The target is a recombinase-like domain-containing protein from Hyphomicrobiales, and the sequence shown may be one domain of it. Its binding site combines hydrophobic helical surface with neighbouring loops and a charged C-terminal end.

Target sequence: MSYSYPYLSPHQSRRHEPTQWQIELASAIESIFAKGAQTLDELVDGLNSSRVRPLDGGPWTADKYTKLMRELDA

The binder is an antibody Fv, numbered sequentially along each chain. Its residues carry the prefix VH or VL, and unprefixed residues belong to the target.

Starting design: VH: EVQLEQSGAELMKPGASVKISCKATGYLFMILFMEWIKQRPGHSLEWIGEILTYNGEAYYNEKVKGKVTFTADASSNTAYMQLSSLTSEDSAVYYCARSDIFRRYWGQGTTLTVSS VL: DIELTQSPATLSVTPGDSVSLSCRASQSSDKHHHWYQQKSHESPRLLIKYASLRQSGIPSRFSGSGSGTDFTLSINSVETEDFGVYFCQQKNGDLKTFGGGTKLDIK

The predicted pose of the binder on its target:
């Protein structure tokens, strides 16, 4: 039985809740590392083999991943 | 589980240099940045800067330029912060920290005491 | 530059009380406003990210609200484990700035 996160419609007020995409990305990252990835290039390769895609389209790159992580950082 | 382990307390004289280490265990060292934060006794937290561990690029708070140098060693999963020309103003607890998408991890802190 | 003003500086309460801690930023950071808890002799712990997103493992009695330059951390029914210092933090560009802290003390 899979767990699903609440879906936010485009009409809802802006909130800083985790999106389904962020949840899927985190899960993919954890899986890639569990399989032995140790470098950013290996992570990027794993992400490009997954179903999770950058929000702006195209393949994952080291720069896209790094930029995303810096934007999500507290 | 991810853990950040910092080197032990340091007692230093003014004018010396010290290197504080932060060793990451778990999967995340090579693909993330490592941050450093200073806290003087009874004071707030002060962000010192960060190093991108995958390429070695460092970004420093303007207030610490010339005082601090970050390095990283991928073979030991360890980030380093070197402080130079120590003064009593450098006496503080120094933390390393990093984040993934949802969580933020902190080292246990390294106490530096600079006394004459 | 960015300043974060936290008030009150100290708040003395009895367990079971509900409290609100204020943080006012000199400039908006859009979404990058966060709250930390630091207990004596411990590392800081991230409580609330993006003004209102409670982090995993943080009790539901903690909540955050606010936008723009005015932000609030609320603790409903304070427990003895909640005493310590609370910092707000804001990220503007590459710079991270912390507030001066609010100490939550037992009365």
């Amino acid at each position: 039985m899979s767990y699903s996160y609440p879906y936010l419609s485009p009409h809802q007020s802006r909130r800083h809740e985790p999106t389904q995409w962020q949840i899927e990305l985190a899960s993919a990252i954890e899986s890639i590392f569990a399989k032995g990835a140790q470098t950013l290039d290996e992570l990027v390769d794993g992400l490009n083999s997954s179903r999770v895609r950058p929000l702006d389209g195209g393949p994952w790159t080291a720069d896209k991943y790094t930029k995303l992580m810096r934007e999500l950082d507290a | 589980e991810v853990q950040l382990e910092q080197s032990g307390a340091e007692l230093m004289k003014p004018g010396a240099s010290v290197k504080i280490s932060c060793k990451a265990t778990g999967y995340l060292f090579m693909i993330l940045f490592m941050e450093w934060i200073k806290q003087r006794p009874g004071h707030s937290l002060e962000w010192i800067g960060e190093i991108l561990t995958y390429n070695g690029e460092a970004y420093y708070n303007e207030k610490v330029k010339g005082k601090v140098t970050f390095t990283a060693d991928a073979s030991s999963n360890t980030a380093y912060m070197q402080l130079s020309s120590l003064t009593s103003e450098d006496s503080a607890v120094y933390y390393c920290a990093r984040s993934d998408i949802f969580r933020r991890y902190w080292g246990q802190g390294t106490t530096l005491t600079v006394s004459s | 530059d960015i300043e974060l003003t936290q008030s009150p500086a100290t708040l003395s309460v009895t367990p079971g009380d509900s409290v609100s801690l204020s943080c006012r930023a000199s400039q908006s950071s859009d979404k990058h406003h966060h709250w930390y808890q630091q207990k004596s002799h411990e590392s800081p712990r991230l409580l609330i990210k993006y003004a209102s997103l409670r982090q995993s493992g943080i009790p539901s009695r903690f909540s955050g609200s606010g936008s723009g330059t005015d932000f609030t951390l609320s603790i409903n029914s304070v427990e003895t484990e909640d005493f310590g210092v609370y910092f707000c933090q804001q990220k503007n560009g590459d710079l991270k700035t912390f507030g001066g802290g609010t100490k939550l003390d037992i009365k």

All structures and binding changes here come from a model's predictions, with nothing measured. Each step is built on and compared with the reference, the best design so far.

## Step 1

Between the reference and VH R104N + VL Y50F, the better predicted binder is the reference. VH R104, in CDR-H3, forms a salt bridge with D73, while VL Y50, in CDR-L2, rests on H16 and hydrogen-bonds to the L72 backbone. The substitutions remove a charge and a hydroxyl, and either loss could matter. The variant cannot be placed reliably.

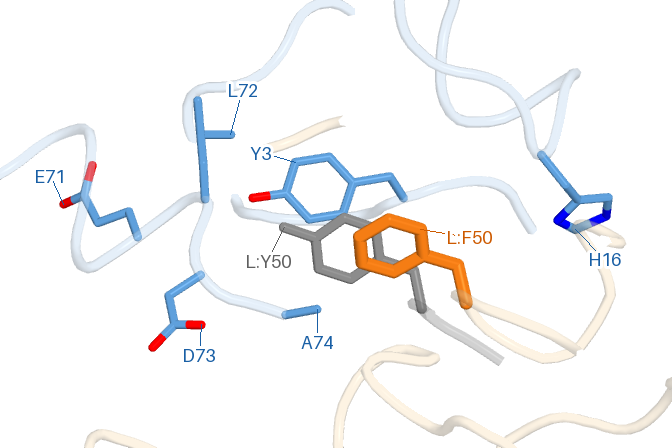
VL Y50F near H16 and L72, with the old side chain gray, the new one orange and target residues blue. These views use one predicted model apiece and draw its polar contacts as dashes; the text follows the consensus of the predictions, so the two can differ.

## Step 2

With VL L53Y, predicted binding stays about level. Tyrosine covers H16 and P18 just as leucine does in CDR-L2, while contacts elsewhere shift from VH I31 toward VH L32. The reference stands.

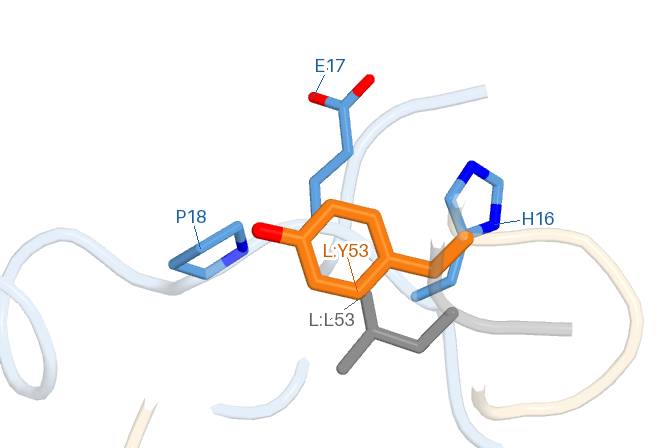
VL L53Y beside H16, E17 and P18.

## Step 3

The sequence containing VH F33P + VH R103S + VL H32K is predicted to bind more tightly and becomes the reference. In CDR-H1, VH F33 spans M69, R70 and D73, whereas proline touches only R70. In CDR-L1, lysine replaces a glancing histidine contact with a hydrogen bond to the E71 backbone. VH 103 has no steady contact in either form.

The pose shifts, bringing VH L28 against Q38 and T39 and breaking the VH R104 salt bridge. No single substitution can take the credit.

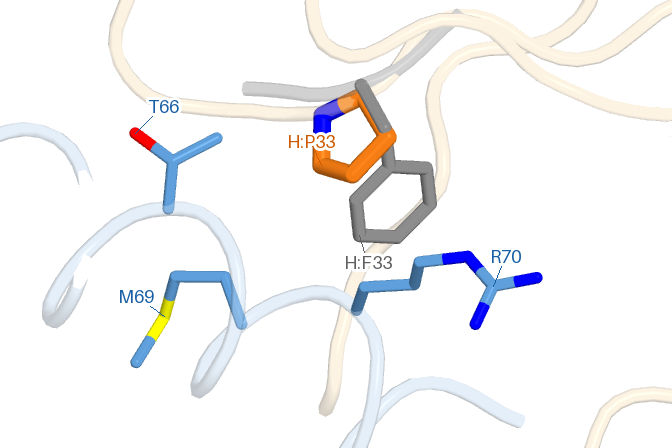
VH F33P near T66, M69 and R70, with the old binder laid onto the new pose.

## Step 4

Computed against the reference, VH L28I + VH R104L is unfavorable for binding. VH L28, in CDR-H1, lies against F33, Q38 and T39, and VH R104 now only grazes A74. The variant has no dependable pose. Isoleucine preserves hydrophobic character, whereas leucine at VH 104 removes a charge near the acidic terminus, a plausible but unisolated cost.

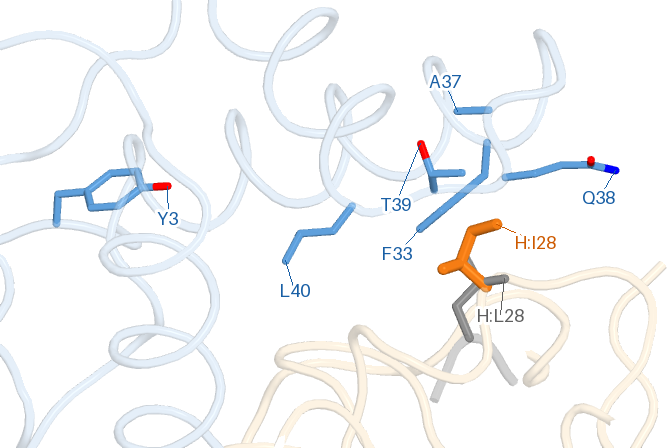
VH L28I among F33, A37, Q38 and T39.

## Step 5

Of the reference and VH Y59S + VH R104F, the reference is by far the better predicted binder. VH Y59, in CDR-H2, leans on R70, which serine is probably too short to cover. VH 104 again loses its charge. The model finds no convincing placement, and either change could be responsible.

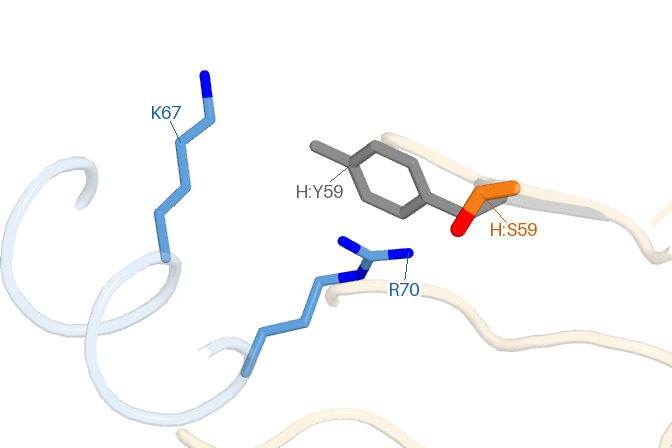
VH Y59S near K67 and R70, with the variant laid onto the earlier design's pose.

## Step 6

With VH I31A + VH L32F, predicted binding rises, and both are carried forward. VH I31 contacts F33, L40, L43 and Y65; alanine keeps only Y65 but adds a hydrogen bond to it through its own backbone. Next door, phenylalanine retains leucine's contact with M69 and also reaches F33. The pair seems to redistribute bulk in CDR-H1, letting the main chain approach while a ring covers the hydrophobic surface.

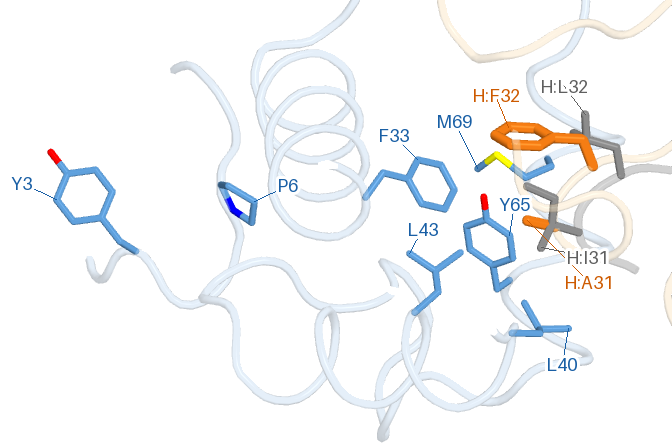
VH I31A and VH L32F among F33, L40, L43, Y65 and M69.

## Step 7

The sequence containing VH F32L + VH Y59S is predicted to bind far more loosely. It gives up the ring lying across F33 and M69 and the ring against R70, and no reliable pose remains. Serine at VH 59 has now accompanied two large declines, though never alone.

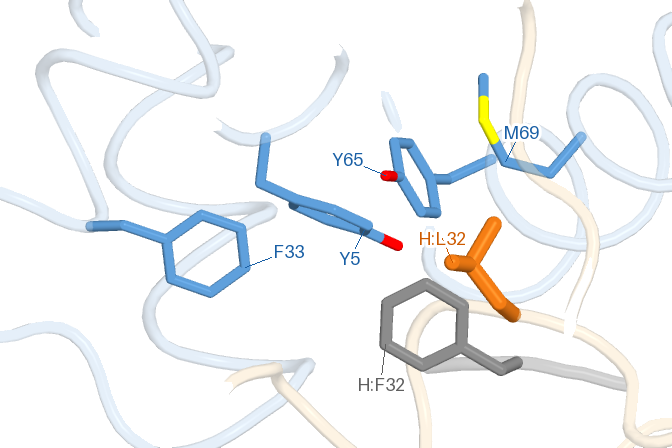
VH F32L near F33, Y65 and M69.

## Step 8

Computed against the reference, VH L28N + VL D30N + VL D94F is strongly unfavorable for binding. Asparagine puts a polar amide where leucine meets F33, and phenylalanine removes the CDR-L3 carboxylate paired with R70. VL D30 has no steady contact to lose. The first two changes mentioned are the likelier costs, but the variant's placement is too uncertain to tell.

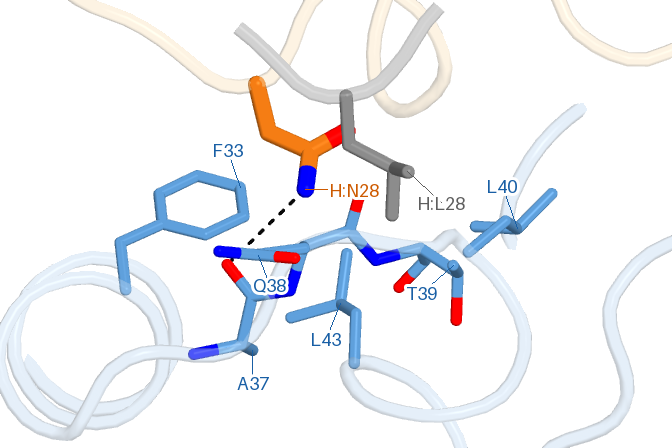
VH L28N near F33, Q38 and T39.

## Step 9

Between the reference and VL K96N, the reference has the better predicted binding. This CDR-L3 lysine forms a salt bridge with D73 and a hydrogen bond to the A74 backbone. The shorter, neutral asparagine holds neither, and VL K91 also loses its bonds to R70, E71 and D73. VL K96 thus appears to steady a wider polar network.

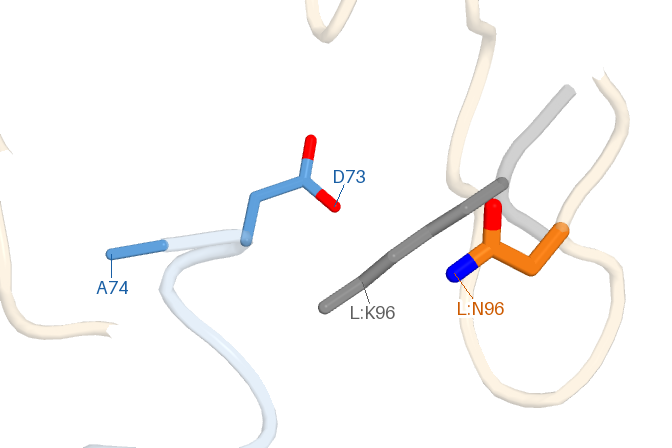
VL K96N beside D73 and A74.

## Step 10

With VH L52R + VL D30T + VL Y50V, predicted binding falls sharply. VH L52, in CDR-H2, sits against T66 and R70, where arginine may meet repulsion. Valine cannot reproduce the VL Y50 hydrogen bond to the L72 backbone, and VL D30 lacks a steady partner. Without a trustworthy pose, these effects cannot be separated.

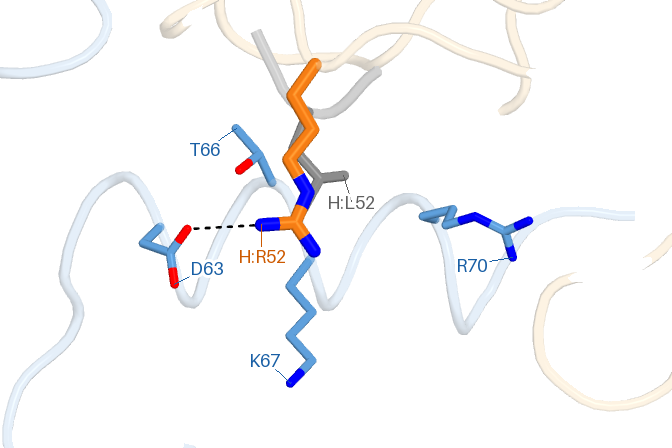
VH L52R near T66, K67 and R70.

## Step 11

The sequence containing VH L28I is predicted to bind more tightly and becomes the reference. Isoleucine touches the same F33, Q38 and T39 as leucine, so the contacts do not explain the gain. The result points to VH R104L as the liability in step 4, although the background has since changed.

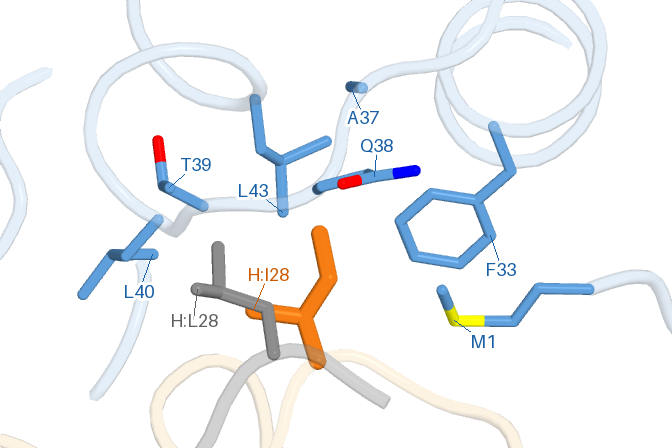
VH L28I against F33, Q38 and T39.

## Step 12

Computed against the reference, VH Y27R + VH A31T is a large setback for binding. Arginine reaches F33, where tyrosine has no steady contact. Threonine touches L43 and Y65 but loses alanine's backbone hydrogen bond. The pose shifts, separating VH M30 from L40, VH F32 from F33 and VH I101 from L72. The new contacts seem a poor exchange for this hydrophobic packing.

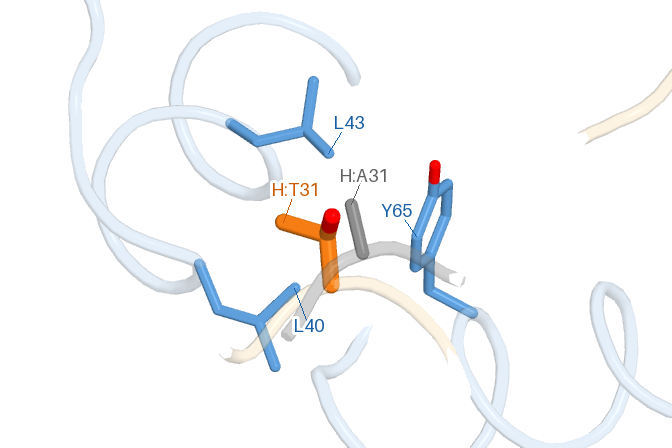
VH A31T near L40, L43 and Y65.

## Step 13

Of the reference and VH R104K + VL L53Y, the variant is the better predicted binder, and it is carried forward. Lysine keeps the positive charge and turns simple contact with A74 into a hydrogen bond to its backbone. Tyrosine, like leucine, rests on P18, and VH F102 gains Q22. Since VL L53Y alone changes little in step 2, lysine is the likelier contributor, though it is not tested alone.

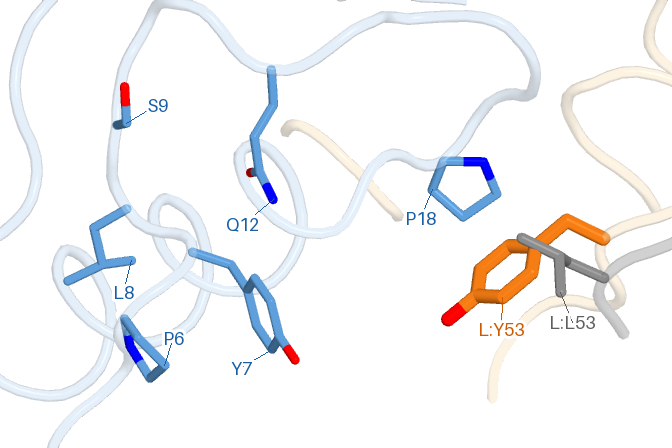
VL L53Y near P18.

## Step 14

With VH I28F + VL K91I, predicted binding drops steeply, leaving no credible pose. VL K91, in CDR-L3, bonds to the backbones of R70, E71 and D73 and pairs with the D73 carboxylate. An isoleucine side chain can do none of this. Phenylalanine may also crowd the space VH I28 occupies between F33 and the A37–T39 loop.

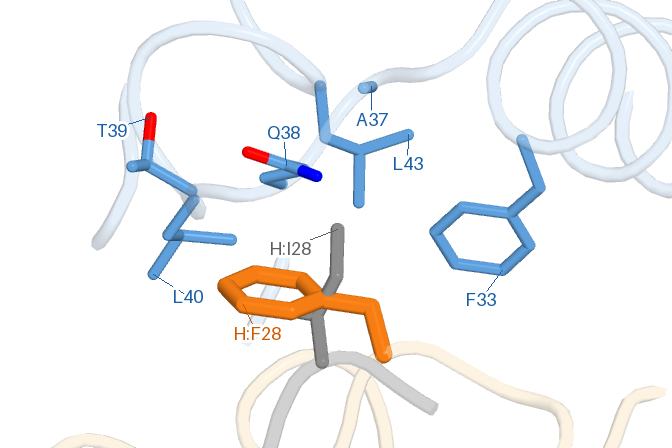
VH I28F near F33, A37, Q38 and T39.

## Step 15

The sequence containing VH E35F + VH S99R + VL K49R is predicted to bind far more loosely. Phenylalanine replaces a like charge near D73 with packing. Arginine at VH 99, where serine touches D73, spreads across L72 to A74 and bonds to the L72 backbone. In the framework, however, VL 49 loses its own hydrogen bond to L72 and its contact with A74. VL K32 and VL Y50 also release E17. Added bulk around the terminus may disrupt more than it supplies.

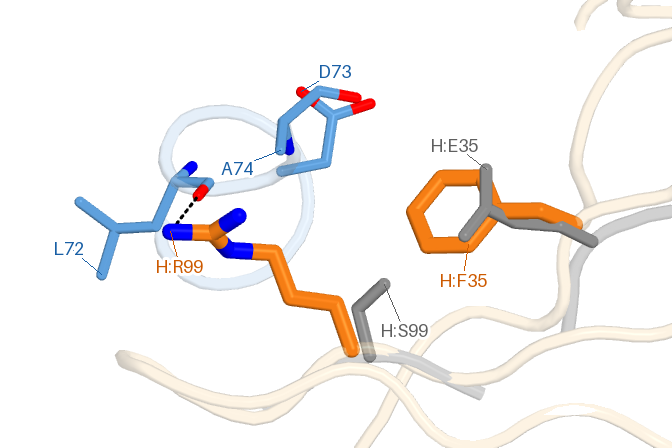
VH S99R and VH E35F around L72, D73 and A74.

## Step 16

Computed against the reference, VH Y59Q + VL Q55I is favorable for binding, and both are kept. Glutamine still lies against R70, suggesting that VH 59 needs reach more than a ring. VL 55, in CDR-L2, has no steady contact before or after. R70 exchanges its salt bridges with VH E50 and VL D94 for one with VH E57, while VH P33 gains M69 and VH L52 gains K67. Which substitution drives this is unresolved.

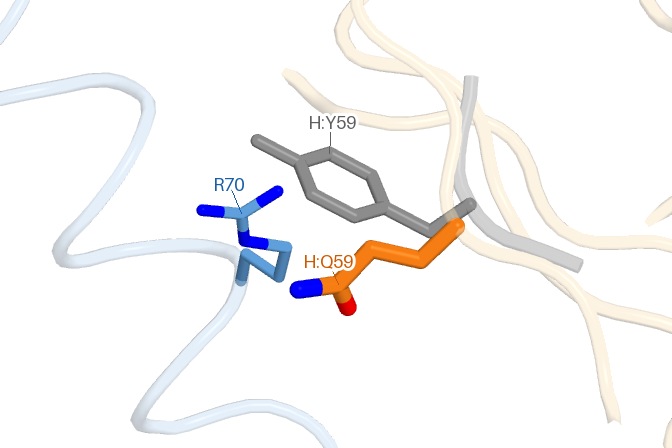
VH Y59Q beside R70.

## What the target asks of a binder

The best design is the step 16 variant, with a confidently modelled interface and far better predicted binding than the start. It carries VH L28I, I31A, L32F, F33P, Y59Q, R103S and R104K, together with VL H32K, L53Y and Q55I.

Final design: VH: EVQLEQSGAELMKPGASVKISCKATGYIFMAFPMEWIKQRPGHSLEWIGEILTYNGEAQYNEKVKGKVTFTADASSNTAYMQLSSLTSEDSAVYYCARSDIFSKYWGQGTTLTVSS VL: DIELTQSPATLSVTPGDSVSLSCRASQSSDKKHHWYQQKSHESPRLLIKYASYRISGIPSRFSGSGSGTDFTLSINSVETEDFGVYFCQQKNGDLKTFGGGTKLDIK

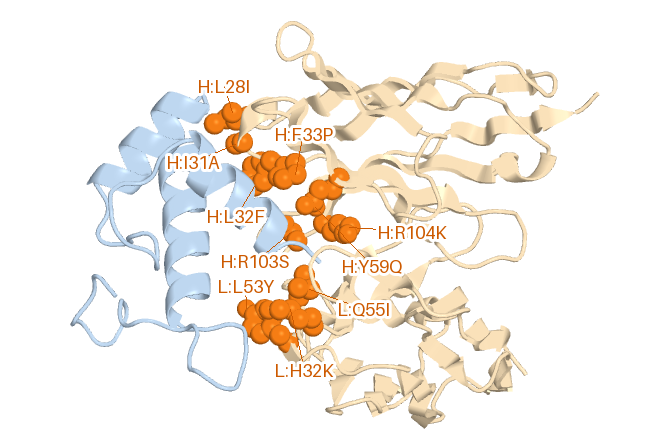
The final complex, with the target pale blue, the binder pale orange and side chains that differ from the start as orange spheres.

On the hydrophobic face, the predictions favor isoleucine at VH 28 against F33 and its adjoining loop, and a small VH 31 near Y65 paired with an aromatic VH 32 across F33 and M69. VH I101 and VH F102, never varied, cover the surface around A26. Around R70, they favor packing from VH L52, a long side chain at VH 59 and an acidic partner nearby.

At the L72–A74 end, the predictions favor lysines that bond to the backbone or pair with D73, at VL 49, 91 and 96 and VH 104, with the most direct evidence for VL K96. They disfavor neutralizing or crowding this cluster, serine at VH 59, arginine at VH 52, and asparagine or phenylalanine at VH 28, although most of these cautions rest on combined substitutions.